The target was a DUF1491 domain-containing protein from Hyphomicrobiales.

Target sequence: MRLKAGIWVSAYLRRCAVEGAYATLRRRGAEEAGAIFVVIDCLDGRQALFGPAPQSEISDDGIDRLWTRMHAEDWLDGLAVSTRLQREMAFDPDIWIVDVEDRAGRNFLDLAPGA

Starting nanobody sequence: QVQLVESGGGSVQPGESLRLSCQASGRSISDFYMAWYRQAPGKQRELVARIRPNGYAKYGDSAWGRFTISRDNTRNTVYLQMTSLNVEDTAVYYCNGLVAPSEGSPDIEDYWGRGTQVTVSS

This is the structural model for those sequences.
Amino acid sequence: MRLKAGIWVSAYLRRCAVEGAYATLRRRGAEEAGAIFVVIDCLDGRQALFGPAPQSEISDDGIDRLWTRMHAEDWLDGLAVSTRLQREMAFDPDIWIVDVEDRAGRNFLDLAPGA
Amino acid sequence: QVQLVESGGGSVQPGESLRLSCQASGRSISDFYMAWYRQAPGKQRELVARIRPNGYAKYGDSAWGRFTISRDNTRNTVYLQMTSLNVEDTAVYYCNGLVAPSEGSPDIEDYWGRGTQVTVSS
């Protein structure tokens, strides 16, 4: 059974704080099933956008939410990230957006294989 | 200029399975948000499943746990695998595709198929 999106987001914000990264909720989405997007900001002009990976059945290790980088580049500038998020919101107004500031660019996410 | 054609519908008994296909033509659907909707007589059309360009899927309440949406961008096709069908699943099933017309545009182009009938009866 998958955690509700709002509960997952709350837990993720606390995880980031424990690791010393500053995370904030930019946009509240649908509480149960809203797709979650995470922006990593390195505070030097580099950003990365992570979104939901293709769902597989529950993985062997029990992880049921995986993320993938939503762009081929390792890093984007803030305008490129903003443009992609505007498109995502236009297609699905129920999405969540979390911002994470971390100078080392850590994402604290369970990434899909090959991500 | 995009055409969506559903197939795979038919009559089945409760508990059986069906696989629906949606063949797209005219344009690659690799950047489309694809979905299946259904409409039973006298009811509003409802979302069954949606799949993003990258393959991430989201399910409506009625489909959860029983149906699987998938896409094959190289065949320009979207599928709906339906299992454990019951009488309440009787409906016309429609393929839907959404795409932005250009980078930065807030507008969304919206394409629909003609639908395929699924009938579940004992």
């Amino acid at each position: 059974m998958r955690l509700k999106a709002g509960i997952w987001v709350s837990a993720y914000l606390r995880r980031c704080a424990v690791e010393g990264a500053y995370a904030t909720l930019r946009r509240r989405g649908a509480e149960e099933a809203g797709a979650i997007f995470v922006v990593i900001d390195c505070l030097d002009g580099r950003q990365a956008l992570f979104g939901p990976a293709p769902q597989s059945e529950i993985s062997d290790d029990g992880i049921d939410r995986l993320w993938t980088r939503m762009h081929a580049e390792d890093w984007l500038d803030g305008l490129a990230v903003s443009t992609r998020l505007q498109r995502e919101m236009a297609f699905d107004p129920d999405i969540w957006i979390v911002d994470v500031e971390d100078r080392a660019g850590r994402n604290f996410l369970d990434l899909a294989p090959g991500a | 200029q995009v055409q969506l054609v559903e197939s795979g519908g038919g009559s089945v008994q409760p508990g059986e399975s069906l696989r629906l296909s949606c063949q797209a033509s005219g344009r690659s659907i690799s950047d489309f948000y694809m979905a299946w909707y259904r409409q039973a007589p006298g009811k509003q059309r409802e979302l069954v499943a949606r799949i993003r360009p990258n393959g991430y899927a989201k399910y409506g309440d009625s489909a959860w746990g029983r149906f699987t949406i998938s896409r094959d961008n190289t065949r320009n096709t979207v599928y709906l695998q339906m299992t454990s069908l019951n009488v309440e699943d009787t409906a016309v099933y429609y393929c839907n595709g959404l795409v932005a017309p250009s980078e930065g545009s807030p507008d969304i182009e919206d394409y629909w198929g003609r639908g395929t009938q699924v009938t579940v009866s004992s």

Every structure and binding effect that follows was predicted by computation, so please take none of them as an experimental finding.

## Mutant 1: Y33I+Y56G

Built from the starting sequence, Y33I+Y56G was predicted to be the weaker binder. In CDR1, Y33 had hydrogen-bonded to target E88 and leaned on target F91, while Y56 in CDR2 lay against target P52 and Q55. The mutant could not be placed reliably. Losing the rings probably removed useful surface, though I can't divide the cost between them.

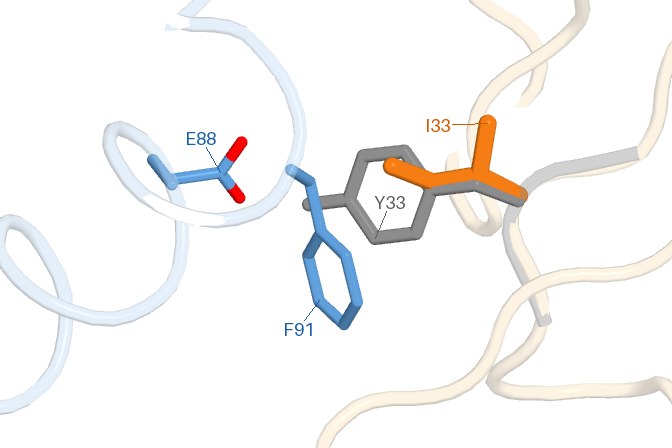
Y33I overlaid on the parent's pose near target E88 and F91, with the old side chain gray, the new one orange and target residues blue. The close-ups each come from a single predicted structure, whose polar contacts are dashed; the text counts only contacts that most of the models share.

## Mutant 2: R52L+L98R

When R52L+L98R was introduced, the modelled complex was weaker. Binder R52 had touched target F37 and formed salt bridges with target E88 and D92, and binder L98 had rested on target F91. No dependable binding mode emerged, plausibly because a charge left an acidic site while another arrived at a hydrophobic one.

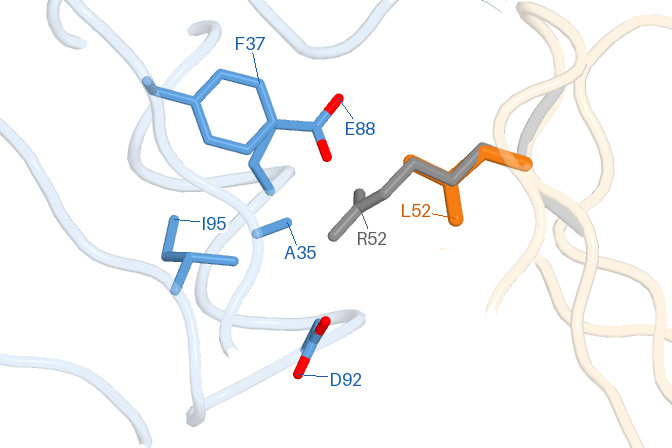
R52L overlaid on the parent's pose, with target F37, E88 and D92.

## Mutant 3: A57Y

The thing to know about A57Y is that it strengthened the predicted interaction. This CDR2 position kept its backbone hydrogen bond to target Q55 and now also packed against that residue, which may have helped. Elsewhere, binder R52 lost contact with target F37, and binder K58 lost its salt bridge to target D94. The mutant became the parent sequence for what followed.

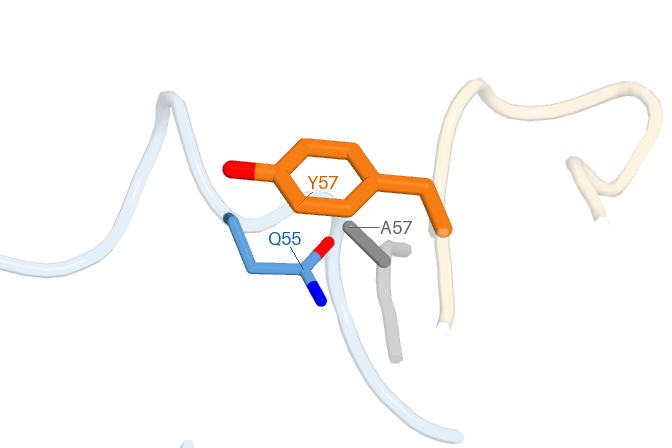
A57Y beside target Q55.

## Mutant 4: I51T

The model suggested that I51T left affinity far lower than before. Binder I51 had only grazed target F91, so its contacts don't explain why the mutant found no convincing placement. My guess is that isoleucine supported the shape of CDR2 in a way that small, polar threonine could not.

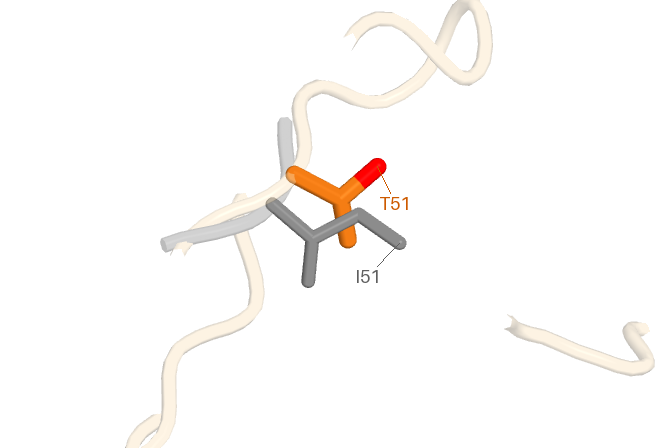
I51T, with no target residue near enough to draw.

## Mutant 5: R52L+L98R

R52L+L98R was built again, now from the parent sequence carrying Y57, and was by far the weaker binder in the prediction. Binder R52 had bridged to target E88 and D92, and both mutated residues had touched target F91. Again the complex was unresolved. Leucine cannot pair with carboxylates, and Y57 evidently did not rescue the combination.

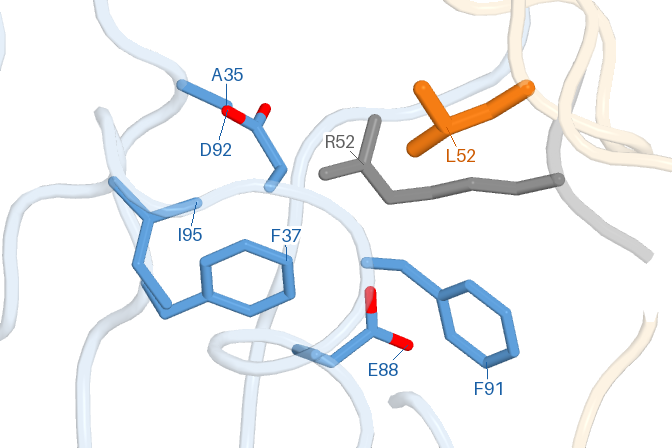
R52L among target F37, E88, F91 and D92.

## Mutant 6: A100P

With A100P introduced into CDR3, the computed complex was much weaker. The alanine had sat against target R87, and the proline mutant had no trustworthy fit. Remember that proline restricts the backbone and removes its amide hydrogen, so it may have bent the loop out of shape.

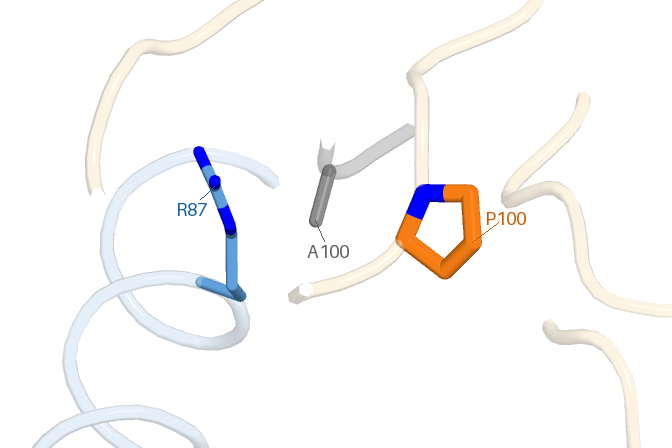
A100P beside target R87.

## Mutant 7: Y33R+Y57K

The point about Y33R+Y57K is that it greatly weakened the predicted interaction. Binder Y33 had engaged target E88 and F91, and binder Y57 had held target Q55. You might expect arginine to pair with that glutamate, but no reliable arrangement appeared. Perhaps flexible, charged chains could not supply the flat surfaces of the rings.

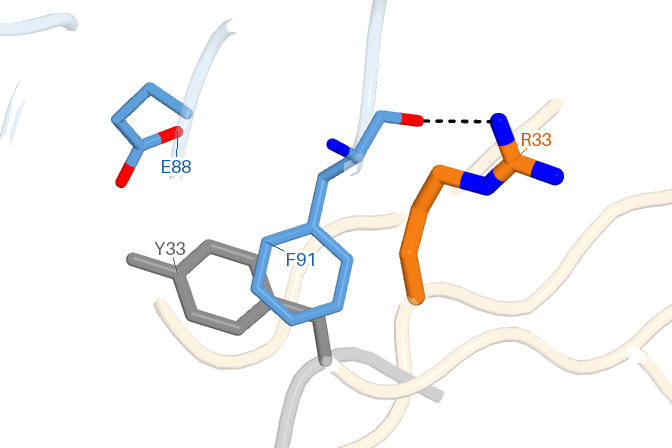
Y33R with target E88 and F91.

## Mutant 8: I51P

According to the model, I51P left affinity far lower. Only a glancing contact with target F91 was at stake, yet the binder's placement became uncertain. Threonine and proline had now both fared badly here, which suggests that I51 mattered to the nanobody's own structure.

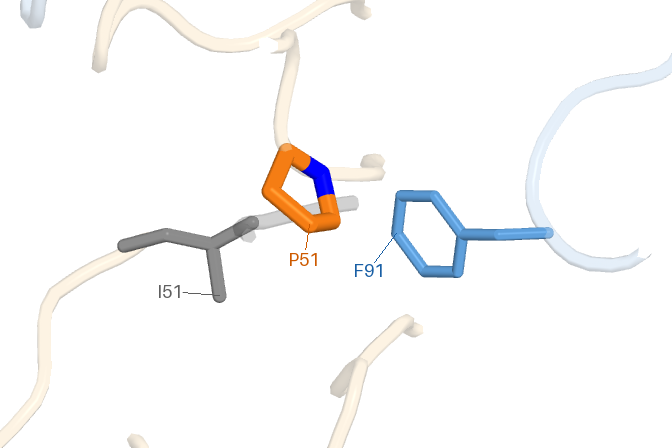
I51P overlaid on the parent's pose near target F91.

## Mutant 9: Y33W+G55N

Made from the same parent sequence, Y33W+G55N was expected to bind far more weakly. Tryptophan lacks the hydroxyl that binder Y33 could offer target E88, and binder G55 had just brushed target P54 and Q55. With no credible complex to inspect, I can only suggest that the larger ring fitted poorly, or that the CDR2 turn needed glycine's flexibility.

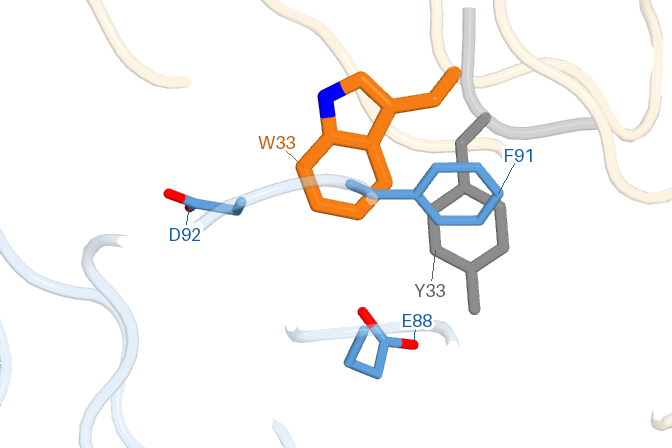
Y33W with target E88, F91 and D92.

## Mutant 10: I51T+L98E

When I51T+L98E went in, the predicted complex was far weaker. Glutamate replaced a leucine that had lain on target F91, an unpromising spot for a charge, and no clear binding mode remained. But I51T had been very costly alone, so this tells us little about L98E.

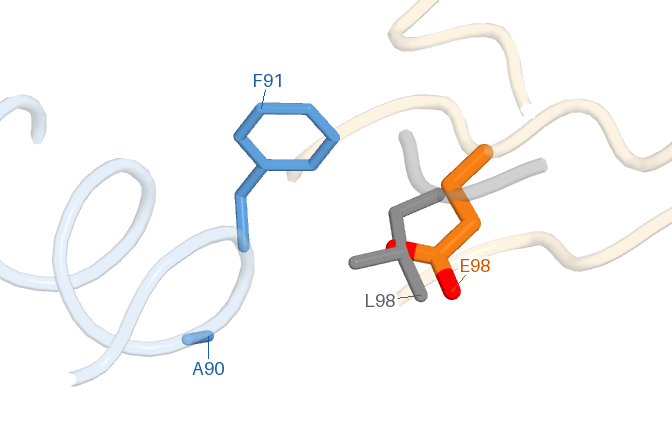
L98E near target A90 and F91.

## Mutant 11: K58S

What matters about K58S is that it strengthened the modelled interaction. In the parent sequence, K58 had a salt bridge to target D92, whereas serine made no lasting contact. Meanwhile, binder R50 gained a salt bridge to target D94. Removing a neighbouring positive charge may have freed that arginine to use the acidic patch. K58S was carried forward with A57Y.

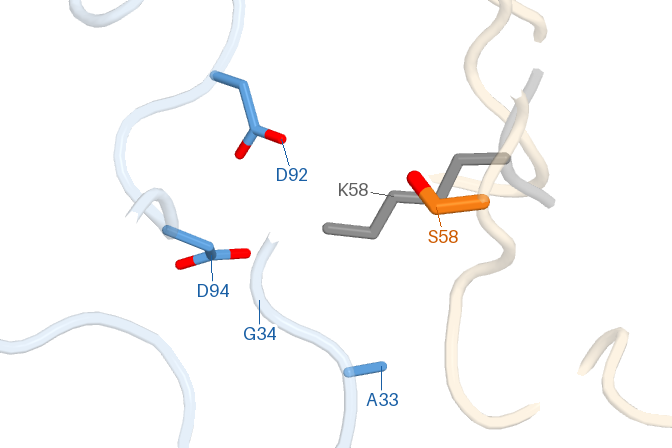
K58S with target A33, G34, D92 and D94.

## Mutant 12: Y33D+R50G

The model put affinity far lower after Y33D+R50G. Binder R50 had paired with target D92 and D94, which glycine cannot do, and aspartate replaced the ring beside target E88 and F91. The mutant had no settled position, plausibly reflecting lost attraction, added repulsion or both.

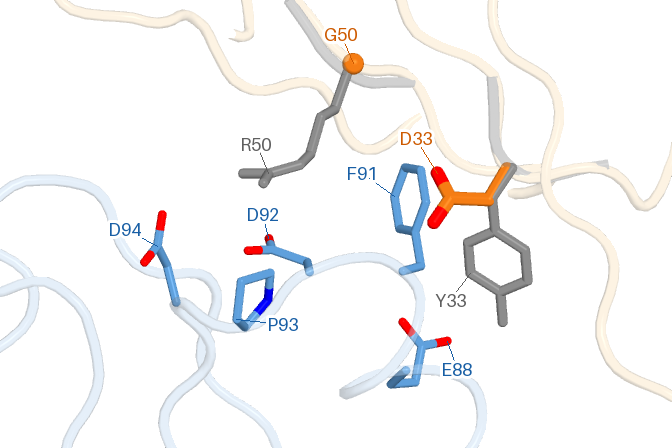
Y33D+R50G overlaid on the parent's pose, with target E88, F91, D92 and D94.

## Mutant 13: Y57A+L98A

Built from the parent sequence, Y57A+L98A was predicted to be neither clearly stronger nor weaker. Binder A57 kept the backbone hydrogen bond to target Q55, binder A98 still touched target F91, and binder W64 gained contact with target R2. Despite the earlier gain from Y57, neither large side chain seemed essential here, although the new contact may have compensated. Neither mutation was kept.

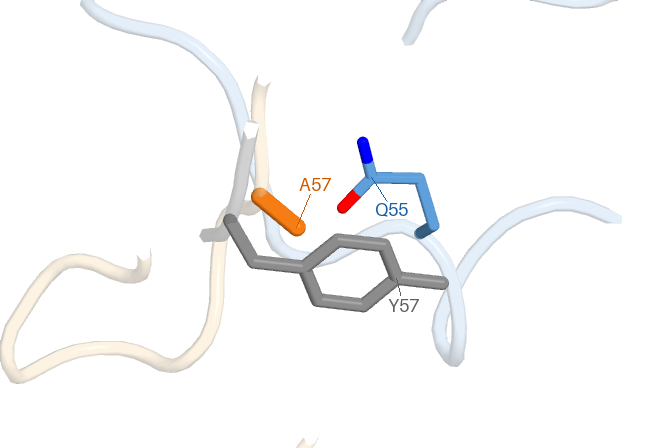
Y57A beside target Q55.

## Mutant 14: Y33H+R50D

Once Y33H+R50D was introduced, the computed complex was far weaker. Binder Y33 had contacted target E88 and F91, and binder R50 had bridged to target D92 and D94. No reliable fit replaced that arrangement. Charge reversal beside those aspartates is an obvious suspect, but the shorter histidine could also have contributed.

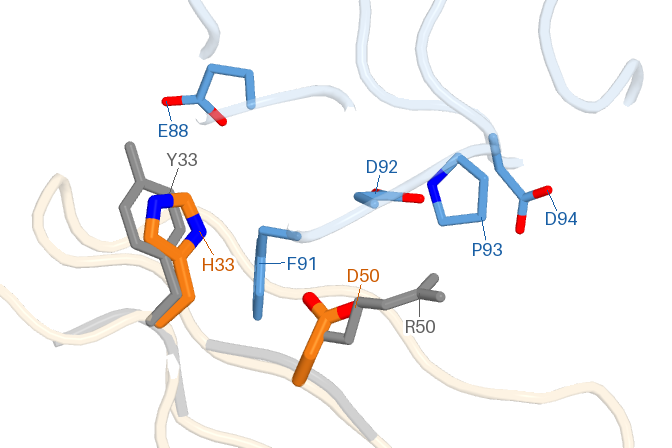
Y33H+R50D overlaid on the parent's pose, with target E88, F91, D92 and D94.

## Mutant 15: N54D+Y57D

The thing to know about N54D+Y57D is that it sharply weakened predicted binding. Binder N54 had hydrogen-bonded to the backbone of target P52 and touched target P54, while binder Y57 lay along target Q55. The mutant's placement was doubtful. Aspartate cannot donate asparagine's hydrogen bond, and extra negative charge probably suited this acidic site poorly.

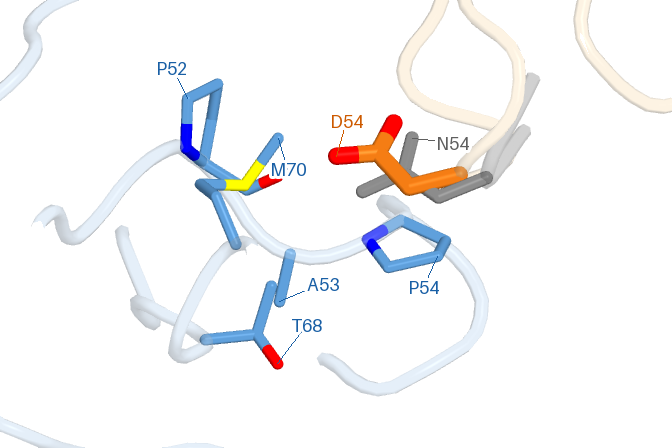
N54D overlaid on the parent's pose near target P52, A53 and P54.

## Mutant 16: L98I

The model suggested that L98I left affinity about where it was. Isoleucine met target F91 just as leucine had. Taken with the alanine result, this implied some tolerance for different nonpolar shapes. The parent sequence kept L98.

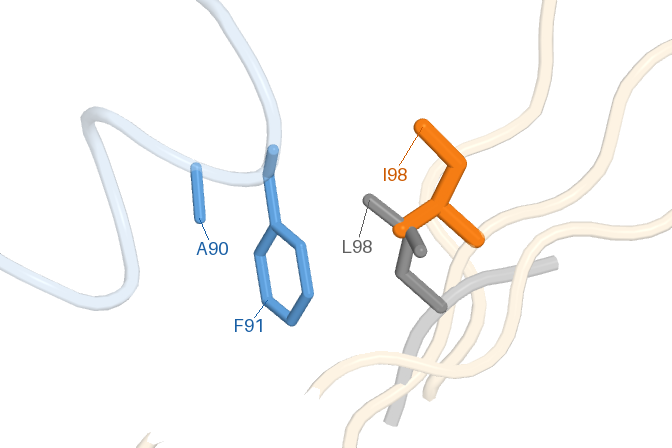
L98I near target A90 and F91.

## Mutant 17: Y56F+I108L

Y56F+I108L, made from that parent sequence, was predicted to be the stronger binder. Binder F56 stayed against target P52 and Q55 and traded target A35 for P54. In CDR3, L108 settled onto target R87, which isoleucine had scarcely reached. Binder R50 also gained a hydrogen bond to the backbone of target F91, and binder P106 met target Q86, suggesting a closer overall fit. Both mutations were carried forward.

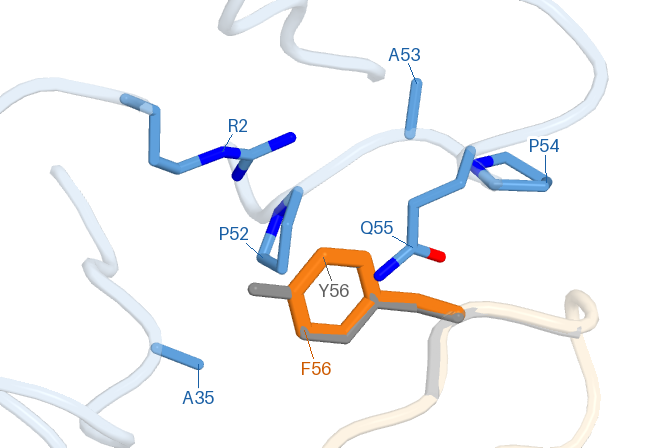
Y56F among target A35, P52, P54 and Q55.

## Mutant 18: F56Y

When F56Y restored the tyrosine, the modelled complex was essentially no different in strength. Either ring covered target P52, P54 and Q55, so the hydroxyl seemed unimportant. Notice that this points to I108L as the likelier source of the previous gain. The parent sequence retained F56.

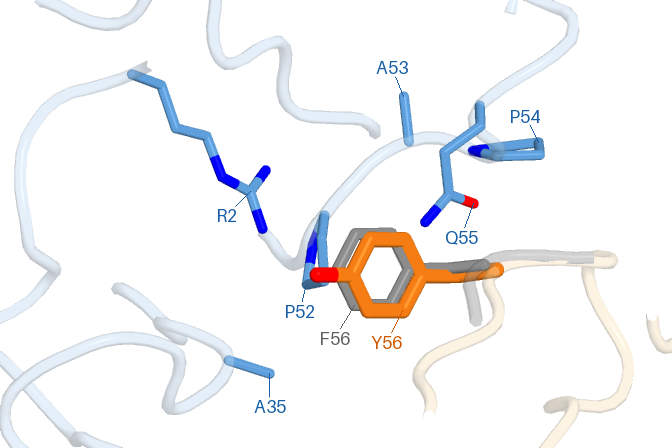
F56Y among target P52, P54 and Q55.

## Mutant 19: F56Y+P101K

The point about F56Y+P101K is that it strengthened the predicted interaction. The ring's contacts were unchanged, and neither proline nor lysine at binder position 101 touched the target consistently, but binder P106 gained contact with target T83. Since F56Y alone had been neutral, P101K probably made the difference, perhaps by relaxing CDR3 or adding favorable charge. Both mutations were kept.

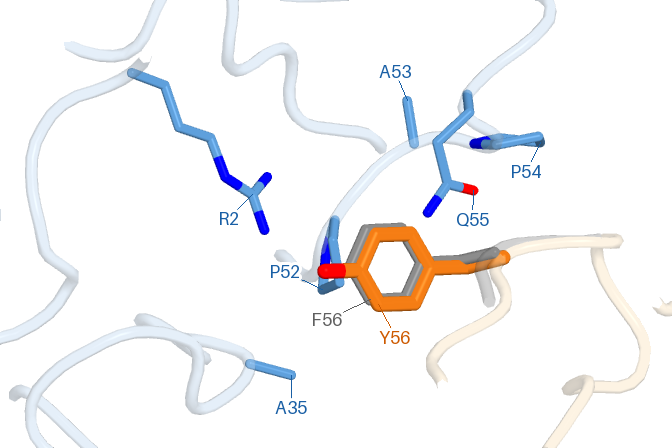
F56Y with target A35, P52, P54 and Q55.

## What the predictions favored

That last mutant was the best overall. It carried A57Y+K58S+P101K+I108L and was predicted to bind far better than the start, with a confidently modelled interface.

Final sequence: QVQLVESGGGSVQPGESLRLSCQASGRSISDFYMAWYRQAPGKQRELVARIRPNGYYSYGDSAWGRFTISRDNTRNTVYLQMTSLNVEDTAVYYCNGLVAKSEGSPDLEDYWGRGTQVTVSS

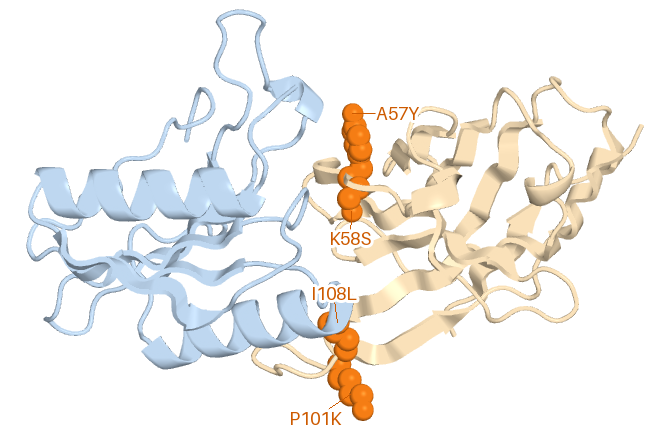
The whole final complex, with the target pale blue, the binder pale orange and side chains that differ from the start as orange spheres.

So what should you take away? Around target F91 and its acidic neighbours E88 and D92, the predictions favored tyrosine at binder position 33 and arginines at 50 and 52, combining packing with hydrogen bonds and salt bridges. Those residues were only changed in double mutants, so their individual worth remains an inference.

Along target P52 to Q55, the favored binder had a hydrogen-bond donor at 54, either phenylalanine or tyrosine at 56, and a backbone hydrogen bond from 57, where tyrosine helped but seemed dispensable later. Serine did better than lysine at 58, even at the cost of a salt bridge.

In CDR3, the predictions favored a nonpolar residue at 98 against target F91, alanine at 100 against target R87, leucine at 108 against target R87 and A90, and lysine over proline at 101. Binder S105 and P106 completed the contact with that target helix, though neither was varied.

They disfavored replacing binder I51, putting proline at 100, and combinations that removed the CDR2 arginines, replaced Y33 or brought acidic residues into the interface.